The starting design was a 120-residue nanobody for which modelling found no reliable position on its target, an acyl carrier protein from the Microgenomates group. All structures and binding effects described here were computed rather than measured. Residues are numbered sequentially along each chain, without an antibody numbering scheme.

Target sequence: MNTLNQLTPQEQRIIEIISSHFGLDKENVTPASDLVDDLNLQPLELVDLTETLNQKLDINLDTAEASQWKTILDIVHSVMENGDPIKIQANQVNE

Starting nanobody: EVQLAESGGGLVEPGGSLRLSCAASGRTRVIRNMGWGRQAPGKQRELVATIFSWGTAEYVDSVKGRFTISRDNAKNTVYLQMNSLKPEDTAVYYCNALWFLPTGGLGESWGQGTQVTVSS

Computed backbone of the complex, before any changes:
């Protein structure tokens, strides 16, 4: 494994939540994935995602942030900016 | 495909300060972290400071308390504030970025380098 390209536990947890929320195969979801072009997600679906992220991660994302997201990494950035990294870690893997 | 442009190097007396800037362009939305490395004459390049897109910063021990890395995500720019400079800080300073490939791996970009010289 190349040490430069490992996903962080936080990235893994966030991608798992997103994949589960939309029923996506998480092996096809990367931080670089475009939400519209690669994953076929619509703006209203991203608003619904904010509620899931807020509940599962005990954070308070503003729905206005969702309108600015274009990639998975944009979501990761929003979550990390609003949350406690320890609580987000992948060792809390379910749901 | 992330391109980096550095500025801010120069000549400074011991104990002085400099502020380096690095602007990123290209696929900046997929940048995971940016940072600074330095290479002194006859030595290998070493990472000095790194900052993740969400704000967490890490430093090597030799610069802790003297150097501060910060970012402006709206401008895709990182800064390195270097205080209490010593002659051993003399080096070419390179901006660095790690960014996600479509496959989920990481690409790496380095800037052209900017010379920092602390008079002995």
């Amino acid at each position: 494994m190349n040490t430069l390209n490992q996903l962080t536990p936080q990235e893994q947890r966030i991608i798992e939540i997103i994949s589960s929320h939309f029923g996506l195969d998480k092996e096809n979801v990367t931080p670089a994935s475009d939400l519209v072009d690669d994953l076929n997600l619509q703006p209203l679906e991203l608003v619904d995602l904010t509620e899931t992220l807020n509940q599962k991660l005990d954070i308070n994302l503003d729905t206005a942030e969702a309108s600015q997201w274009k990639t998975i990494l944009d979501i990761v950035h929003s979550v990390m900016e609003n949350g406690d990294p320890i609580k987000i870690q992948a060792n809390q893997v379910n749901e | 495909e992330v391109q980096l442009a550095e500025s801010g190097g120069g000549l400074v007396e011991p104990g002085g300060s400099l502020r380096l800037s690095c602007a990123a362009s290209g696929r900046t939305r997929v940048i995971r972290n940016m940072g600074w490395g330095r290479q002194a004459p006859g030595k290998q390049r070493e990472l000095v400071a790194t900052i993740f897109s969400w704000g967490t910063a890490e430093y090597v021990d030799s610069v802790k308390g003297r150097f501060t890395i910060s970012r402006d995500n709206a401008k895709n720019t990182v800064y390195l504030q270097m205080n209490s400079l010593k002659p051993e800080d003399t080096a070419v300073y390179y901006c660095n970025a790690l960014w996600f490939l479509p496959t989920g791996g990481l690409g790496e970009s380095w800037g052209q380098g900017t010379q920092v010289t602390v008079s002995s």

## Mutant 1: Arg32Ile

Arg32Ile replaced a long, positively charged side chain in the binder's CDR1 with a branched hydrocarbon. With the starting pose uncertain, the arginine had no assignable partners. Where this substitution was made, the binder's predicted affinity slipped. The mutant had no dependable pose either, so contacts could not explain the decline, and the starting sequence remained the working design.

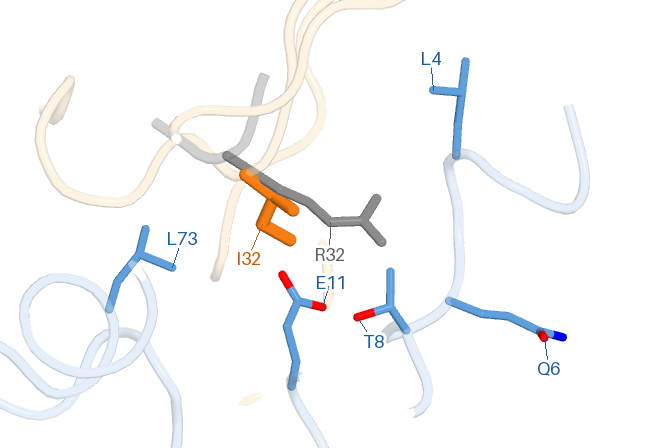
Arg32Ile near target Leu4, Gln6 and Glu11, with the old side chain in gray, the new one in orange and target residues in blue. The close-ups each come from a single predicted structure, whose polar contacts are dashed; the text counts only contacts that most of the models share.

## Mutant 2: Leu106Phe

Leu106Phe put an aromatic ring in CDR3, in place of a leucine whose contacts were likewise undefined. Against the target, it made for a better predicted binder. The nanobody now settled into a pose, with Phe106 lying against Asn5 and Gln6 in the target's N-terminal loop. A flat ring probably offered that loop a broader resting surface than leucine had. This mutant became the working design.

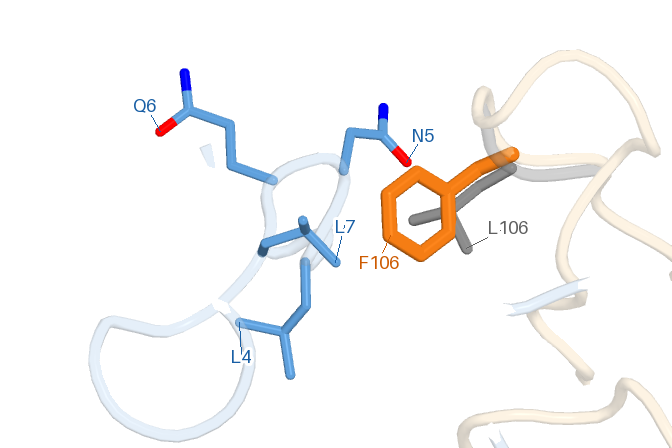
Leu106Phe beside target residues Leu4 through Leu7.

## Mutant 3: Trp54Phe

Trp54Phe shrank a CDR2 ring that rested on the target's helical residues Glu11, Val76 and Met80. Compared with the working design, it produced much looser modelled binding. No reliable pose remained, suggesting that a single ring could not span the patch that tryptophan's fused rings had covered.

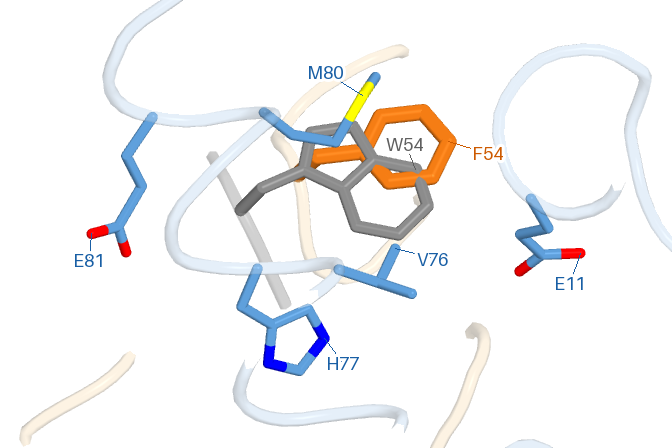
Trp54Phe with target Glu11, Val76, His77 and Met80.

## Mutant 4: Phe106Tyr

Phe106Tyr added a hydroxyl to the binder ring that lay against target Asn5 and Gln6. With this substitution, predicted affinity fell steeply, and the model could no longer place the nanobody with confidence. The hydroxyl may have lacked room or a hydrogen-bonding partner, although no pose was available to confirm either explanation.

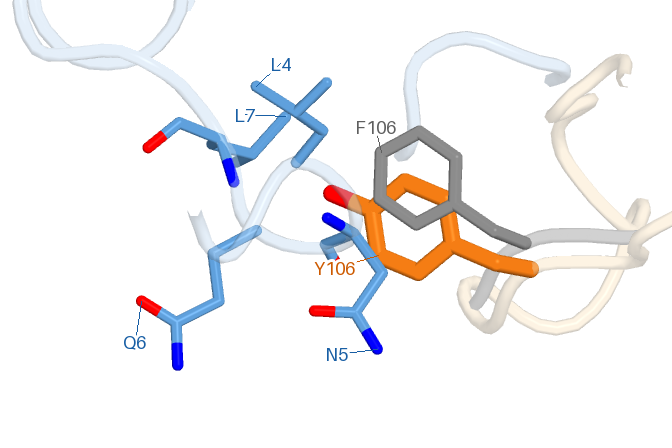
Phe106Tyr alongside target Leu4, Asn5, Gln6 and Leu7.

## Mutant 5: Ser53Thr

Ser53Thr added a methyl group to a CDR2 residue that hydrogen-bonded to target His77. It made for an essentially unchanged binder in the prediction. Thr53 kept that bond, while neighbouring binder Phe52 lost touch with target Leu4. Either small hydroxyl-bearing side chain apparently served, and the working design kept serine.

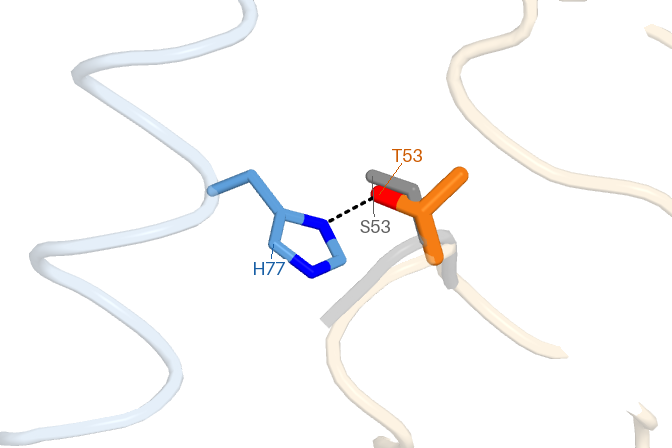
Ser53Thr next to target His77.

## Mutant 6: Trp54His

Trp54His placed a small, polar ring where the binder's tryptophan met target Glu11, Val76 and Met80. Relative to the working design, it produced far looser computed binding, with no settled pose. Histidine retained a ring nitrogen but probably offered too little nonpolar surface for the valine and methionine.

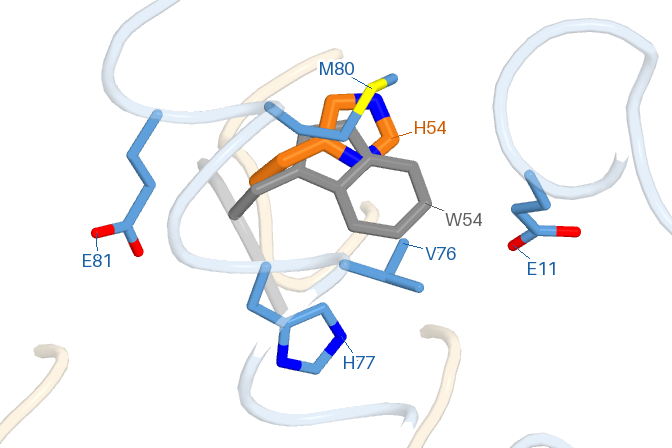
Trp54His facing target Glu11, Val76 and Met80.

## Mutant 7: Trp54Asn

Trp54Asn exchanged the same tryptophan, over the same helical patch, for a short amide. The binder's expected affinity dropped sharply, and its placement again became uncertain. Phenylalanine, histidine and asparagine differed in polarity but were all smaller than tryptophan, so lost coverage was the simplest shared explanation.

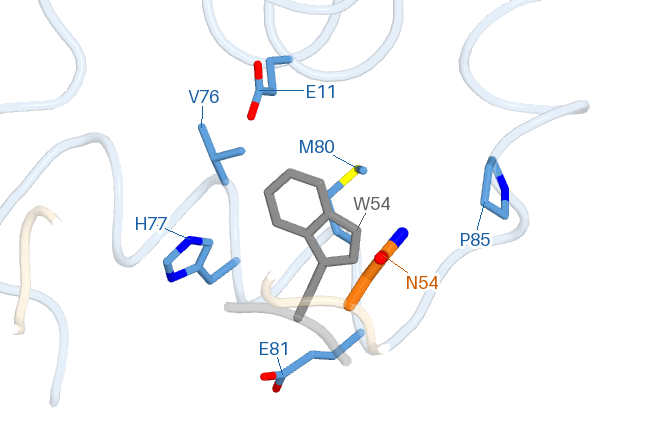
Trp54Asn among target Glu11, Val76, Met80 and Pro85.

## Mutant 8: Phe100Glu

Phe100Glu introduced a negative charge into CDR3, where phenylalanine nestled against target Leu7, Pro31 and Leu73. It made for a much worse predicted binder, one without a trustworthy pose. Burying a carboxylate among nonpolar side chains is costly, and the target's nearby Glu11 may have added repulsion.

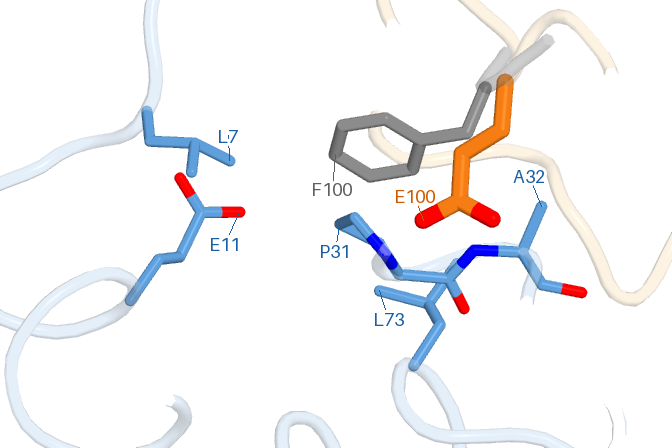
Phe100Glu, laid onto the earlier design's pose, with target Leu7, Glu11, Pro31 and Leu73.

## Mutant 9: Phe106Asn

Phe106Asn swapped the binder ring on target Asn5 and Gln6 for an amide resembling their own. Compared with the working design, it produced much looser modelled binding and left the pose unresolved. Taken with the leucine and tyrosine results, this suggested that the site favored a flat, wholly nonpolar side chain, despite its polar target neighbours.

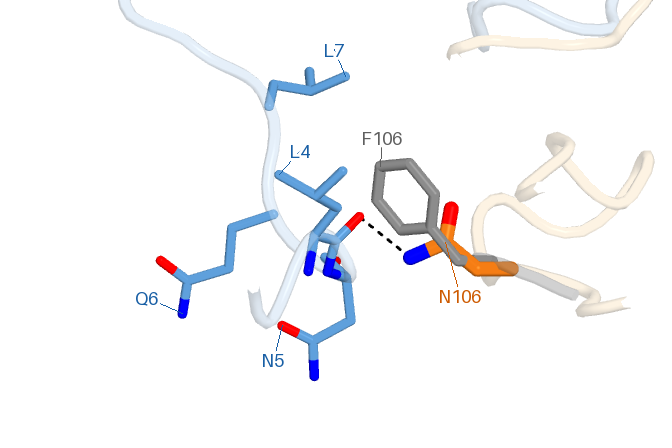
Phe106Asn next to target Asn5, Gln6 and Leu7.

## Mutant 10: Phe100Tyr

Phe100Tyr added a hydroxyl to the binder ring seated on target Leu7, Pro31 and Leu73. Where this substitution was made, predicted affinity climbed steeply. Tyr100 kept all three contacts and also touched and hydrogen-bonded to target Glu11. The likely advantage was a ring that covered the nonpolar patch while delivering a donor to the carboxylate at its edge.

The wider interface shifted too. Binder Phe52, Leu98 and Phe106 gained contacts with target Thr8, Asn5 and Leu7, respectively. Binder Arg29 gave up its hydrogen bond to the backbone of target Gln68, its contact with Lys70 and its salt bridge with Asp74. This mutant became the working design.

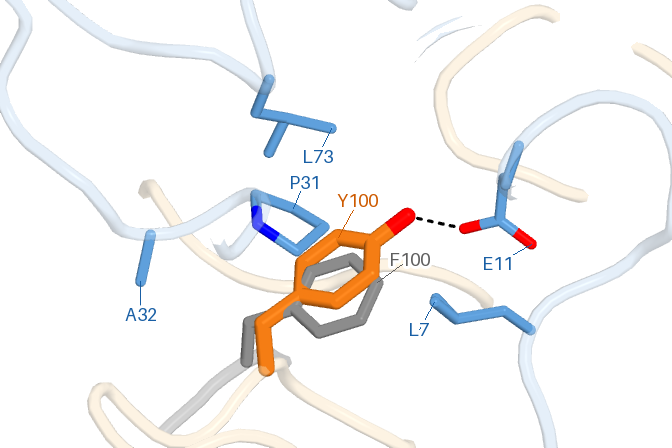
Phe100Tyr amid target Leu7, Glu11, Pro31 and Leu73.

## Mutant 11: Val30Phe

Val30Phe enlarged a CDR1 side chain that only grazed target Ala32 and Leu73. Against the target, it made for a better binder in the model. Phe30 pressed against both residues and reached target Thr71 as well, probably filling space that valine had left open. The substitution joined Leu106Phe and Phe100Tyr in the working design.

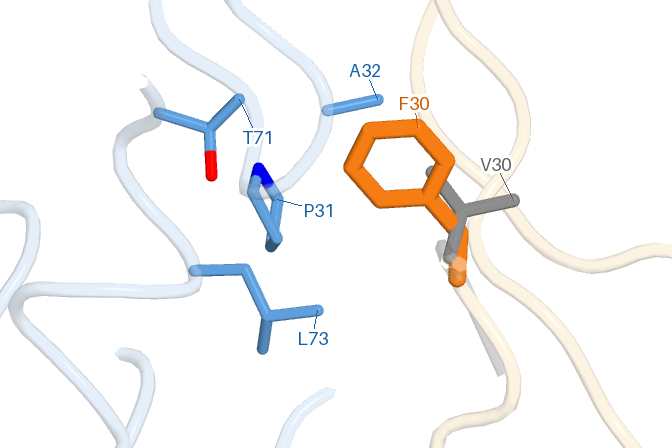
Val30Phe with target Ala32, Thr71 and Leu73.

## Mutant 12: Tyr100Phe

Tyr100Phe removed the hydroxyl from the binder residue that touched target Leu7, Pro31 and Leu73 and bonded to Glu11. Compared with the working design, now carrying Phe30, it produced far looser predicted binding. The ring held its nonpolar contacts but lost Glu11. Binder Phe30 and Phe106 also parted from target Leu73 and Leu7, respectively, although binder Arg29 regained target Lys70. The hydroxyl thus appeared to help seat neighbouring residues as well as supplying its own bond.

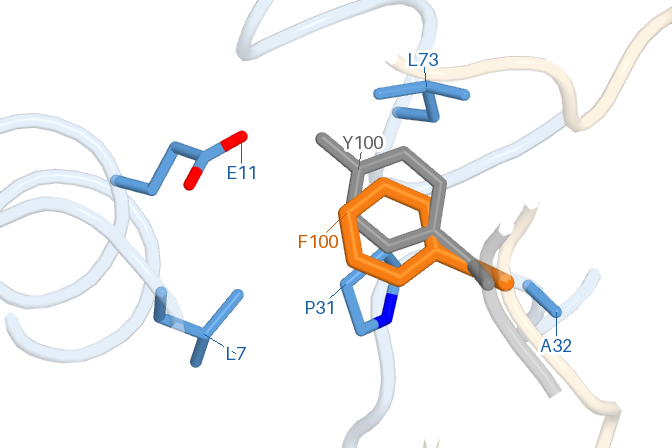
Tyr100Phe beside target Leu7, Glu11, Pro31 and Leu73.

## Mutant 13: Tyr100Val

Tyr100Val put a short, branched side chain where the binder's tyrosine bridged target Glu11 and the nonpolar patch. Computed affinity fell sharply. Val100 touched only target Pro31 and Ala32, and binder Phe30 lost all three of its partners. New contacts arose between binder Phe52 and target Leu4 and between binder Glu58 and target Met1, along with a backbone hydrogen bond between binder Ser53 and target His77. These evidently could not compensate for a side chain too short to span the site.

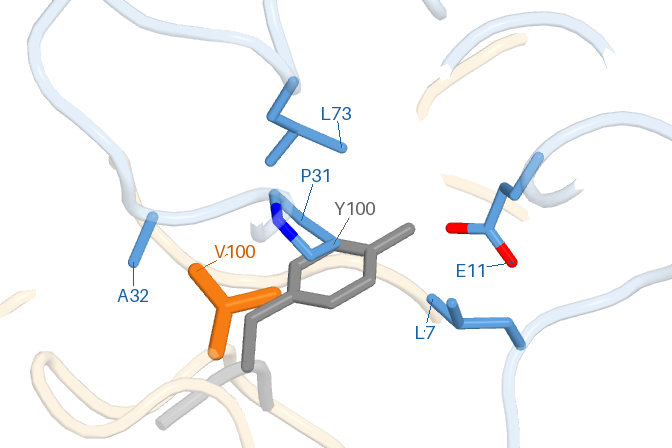
Tyr100Val with target Leu7, Glu11, Pro31 and Ala32.

## Mutant 14: Tyr100Trp

Tyr100Trp brought a bulkier ring to the binder position that met target Leu7, Glu11, Pro31 and Leu73. It made for a far worse predicted binder. Trp100 kept only Leu7 and Pro31, while binder Phe30 lost target Leu73 and binder Trp54 lost target Val76 and His77. The larger ring probably displaced its neighbours without reproducing the bond to Glu11.

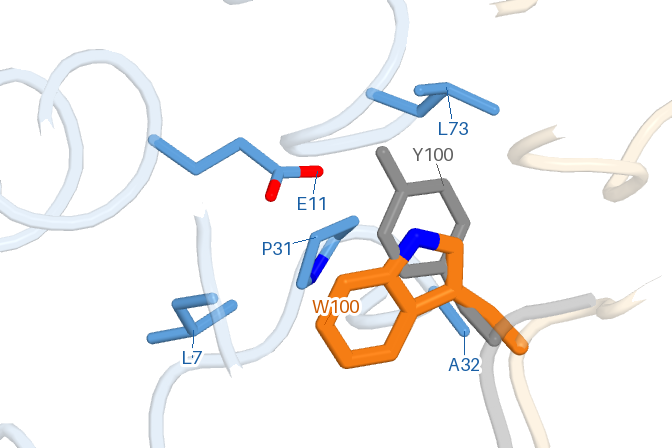
Tyr100Trp near target Leu7, Glu11, Pro31 and Leu73.

## Mutant 15: Phe30Ala

Phe30Ala reduced the CDR1 ring lying on target Ala32, Thr71 and Leu73 to a methyl group. Relative to the working design, it produced much looser modelled binding. Ala30 made no lasting contact with the target, and binder Tyr100 no longer packed against target Glu11. Alongside the valine result, this suggested that position 30 needed enough bulk to reach the surface and perhaps to support Tyr100.

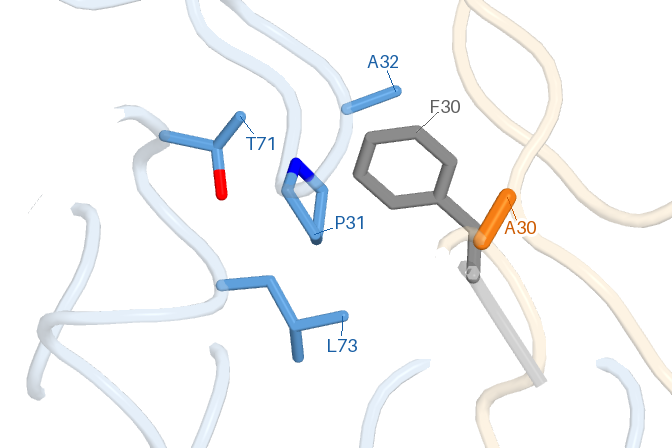
Phe30Ala opposite target Ala32, Thr71 and Leu73.

## Mutant 16: Pro102Tyr

Pro102Tyr replaced a CDR3 proline that formed a backbone hydrogen bond with target Thr30. With this substitution, the binder's predicted affinity was roughly preserved. Tyr102 retained that bond and both touched and hydrogen-bonded to target Asp38, while binder Arg29 gained a hydrogen bond to target Thr71. The contacts did not explain why these additions brought no clear benefit. Proline stayed in the working design.

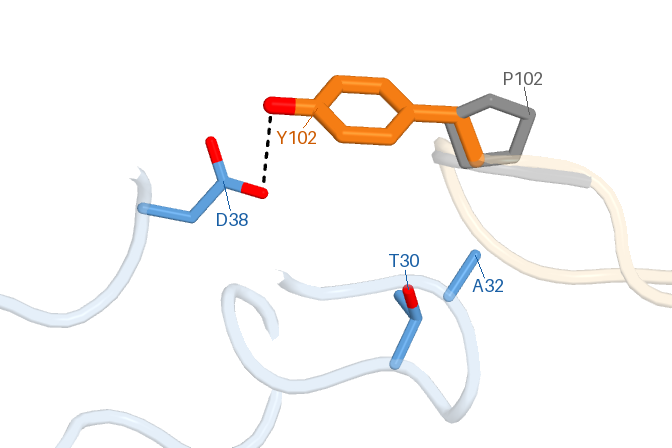
Pro102Tyr beside target Thr30, Ala32 and Asp38.

## Mutant 17: Arg32Asn

Arg32Asn shortened and neutralized a CDR1 side chain that lay against target Glu11, formed a salt bridge with it and hydrogen-bonded to the backbone of target Leu4 and Gln6. It made for a much worse binder in the prediction. Asn32 managed only a hydrogen bond to Glu11, and binder Thr50 lost contact with target Leu4. Like isoleucine earlier, asparagine lacked the reach and charge that probably let arginine tie the target's N-terminal loop and helix to the binder at once.

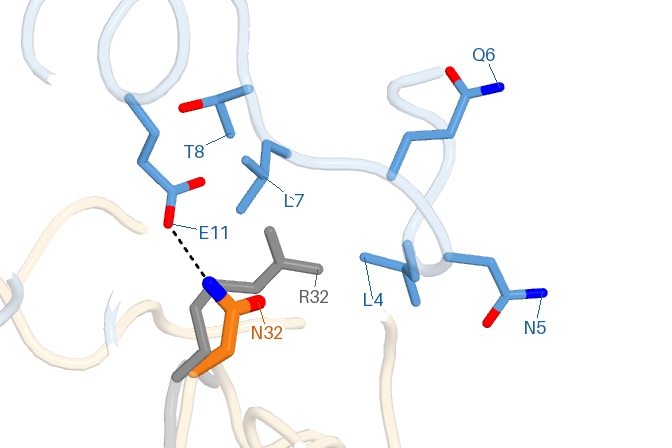
Arg32Asn with target Leu4, Gln6 and Glu11.

## What the target favored

The best design overall was mutant 11, carrying Val30Phe + Phe100Tyr + Leu106Phe. It had a confidently modelled interface and was predicted to bind far better than the starting nanobody.

Final sequence: EVQLAESGGGLVEPGGSLRLSCAASGRTRFIRNMGWGRQAPGKQRELVATIFSWGTAEYVDSVKGRFTISRDNAKNTVYLQMNSLKPEDTAVYYCNALWYLPTGGFGESWGQGTQVTVSS

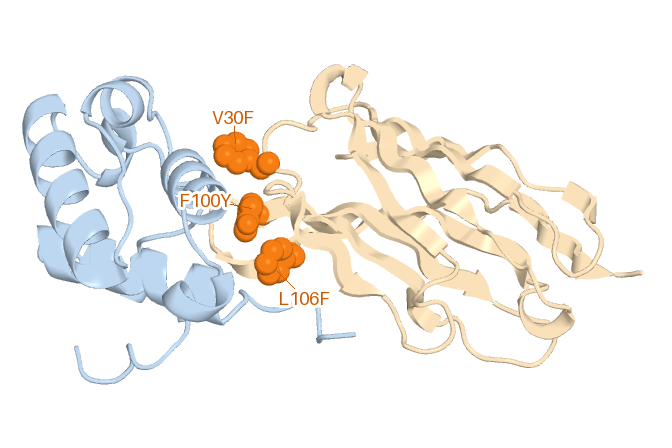
The whole final complex, with the target in pale blue, the binder in pale orange and the side chains of Val30Phe + Phe100Tyr + Leu106Phe as orange spheres.

The predictions favored a binder that engaged target Glu11 with both a long, positive side chain and a ring-borne hydroxyl, supplied by Arg32 and Tyr100. Around that polar centre, they favored aromatic residues matched to each surface. Binder Tyr100 covered target Leu7, Pro31 and Leu73, and binder Phe30 reached target Ala32, Thr71 and Leu73. Binder Trp54 spanned target Glu11, Val76, His77 and Met80, while binder Phe106 lay along target Asn5 to Leu7.

Binder Leu47, Thr50, Phe52 and Leu98 added packing along the target's N-terminal loop, though none was varied. Position 53 accepted serine or threonine, and position 102 accepted proline or tyrosine.

The changes to avoid, according to the predictions, were smaller side chains at binder positions 30 and 54, shorter neutral ones at 32, and polar groups at 106. At position 100, they disfavored negative charge, a smaller or bulkier side chain, and even the loss of tyrosine's hydroxyl alone.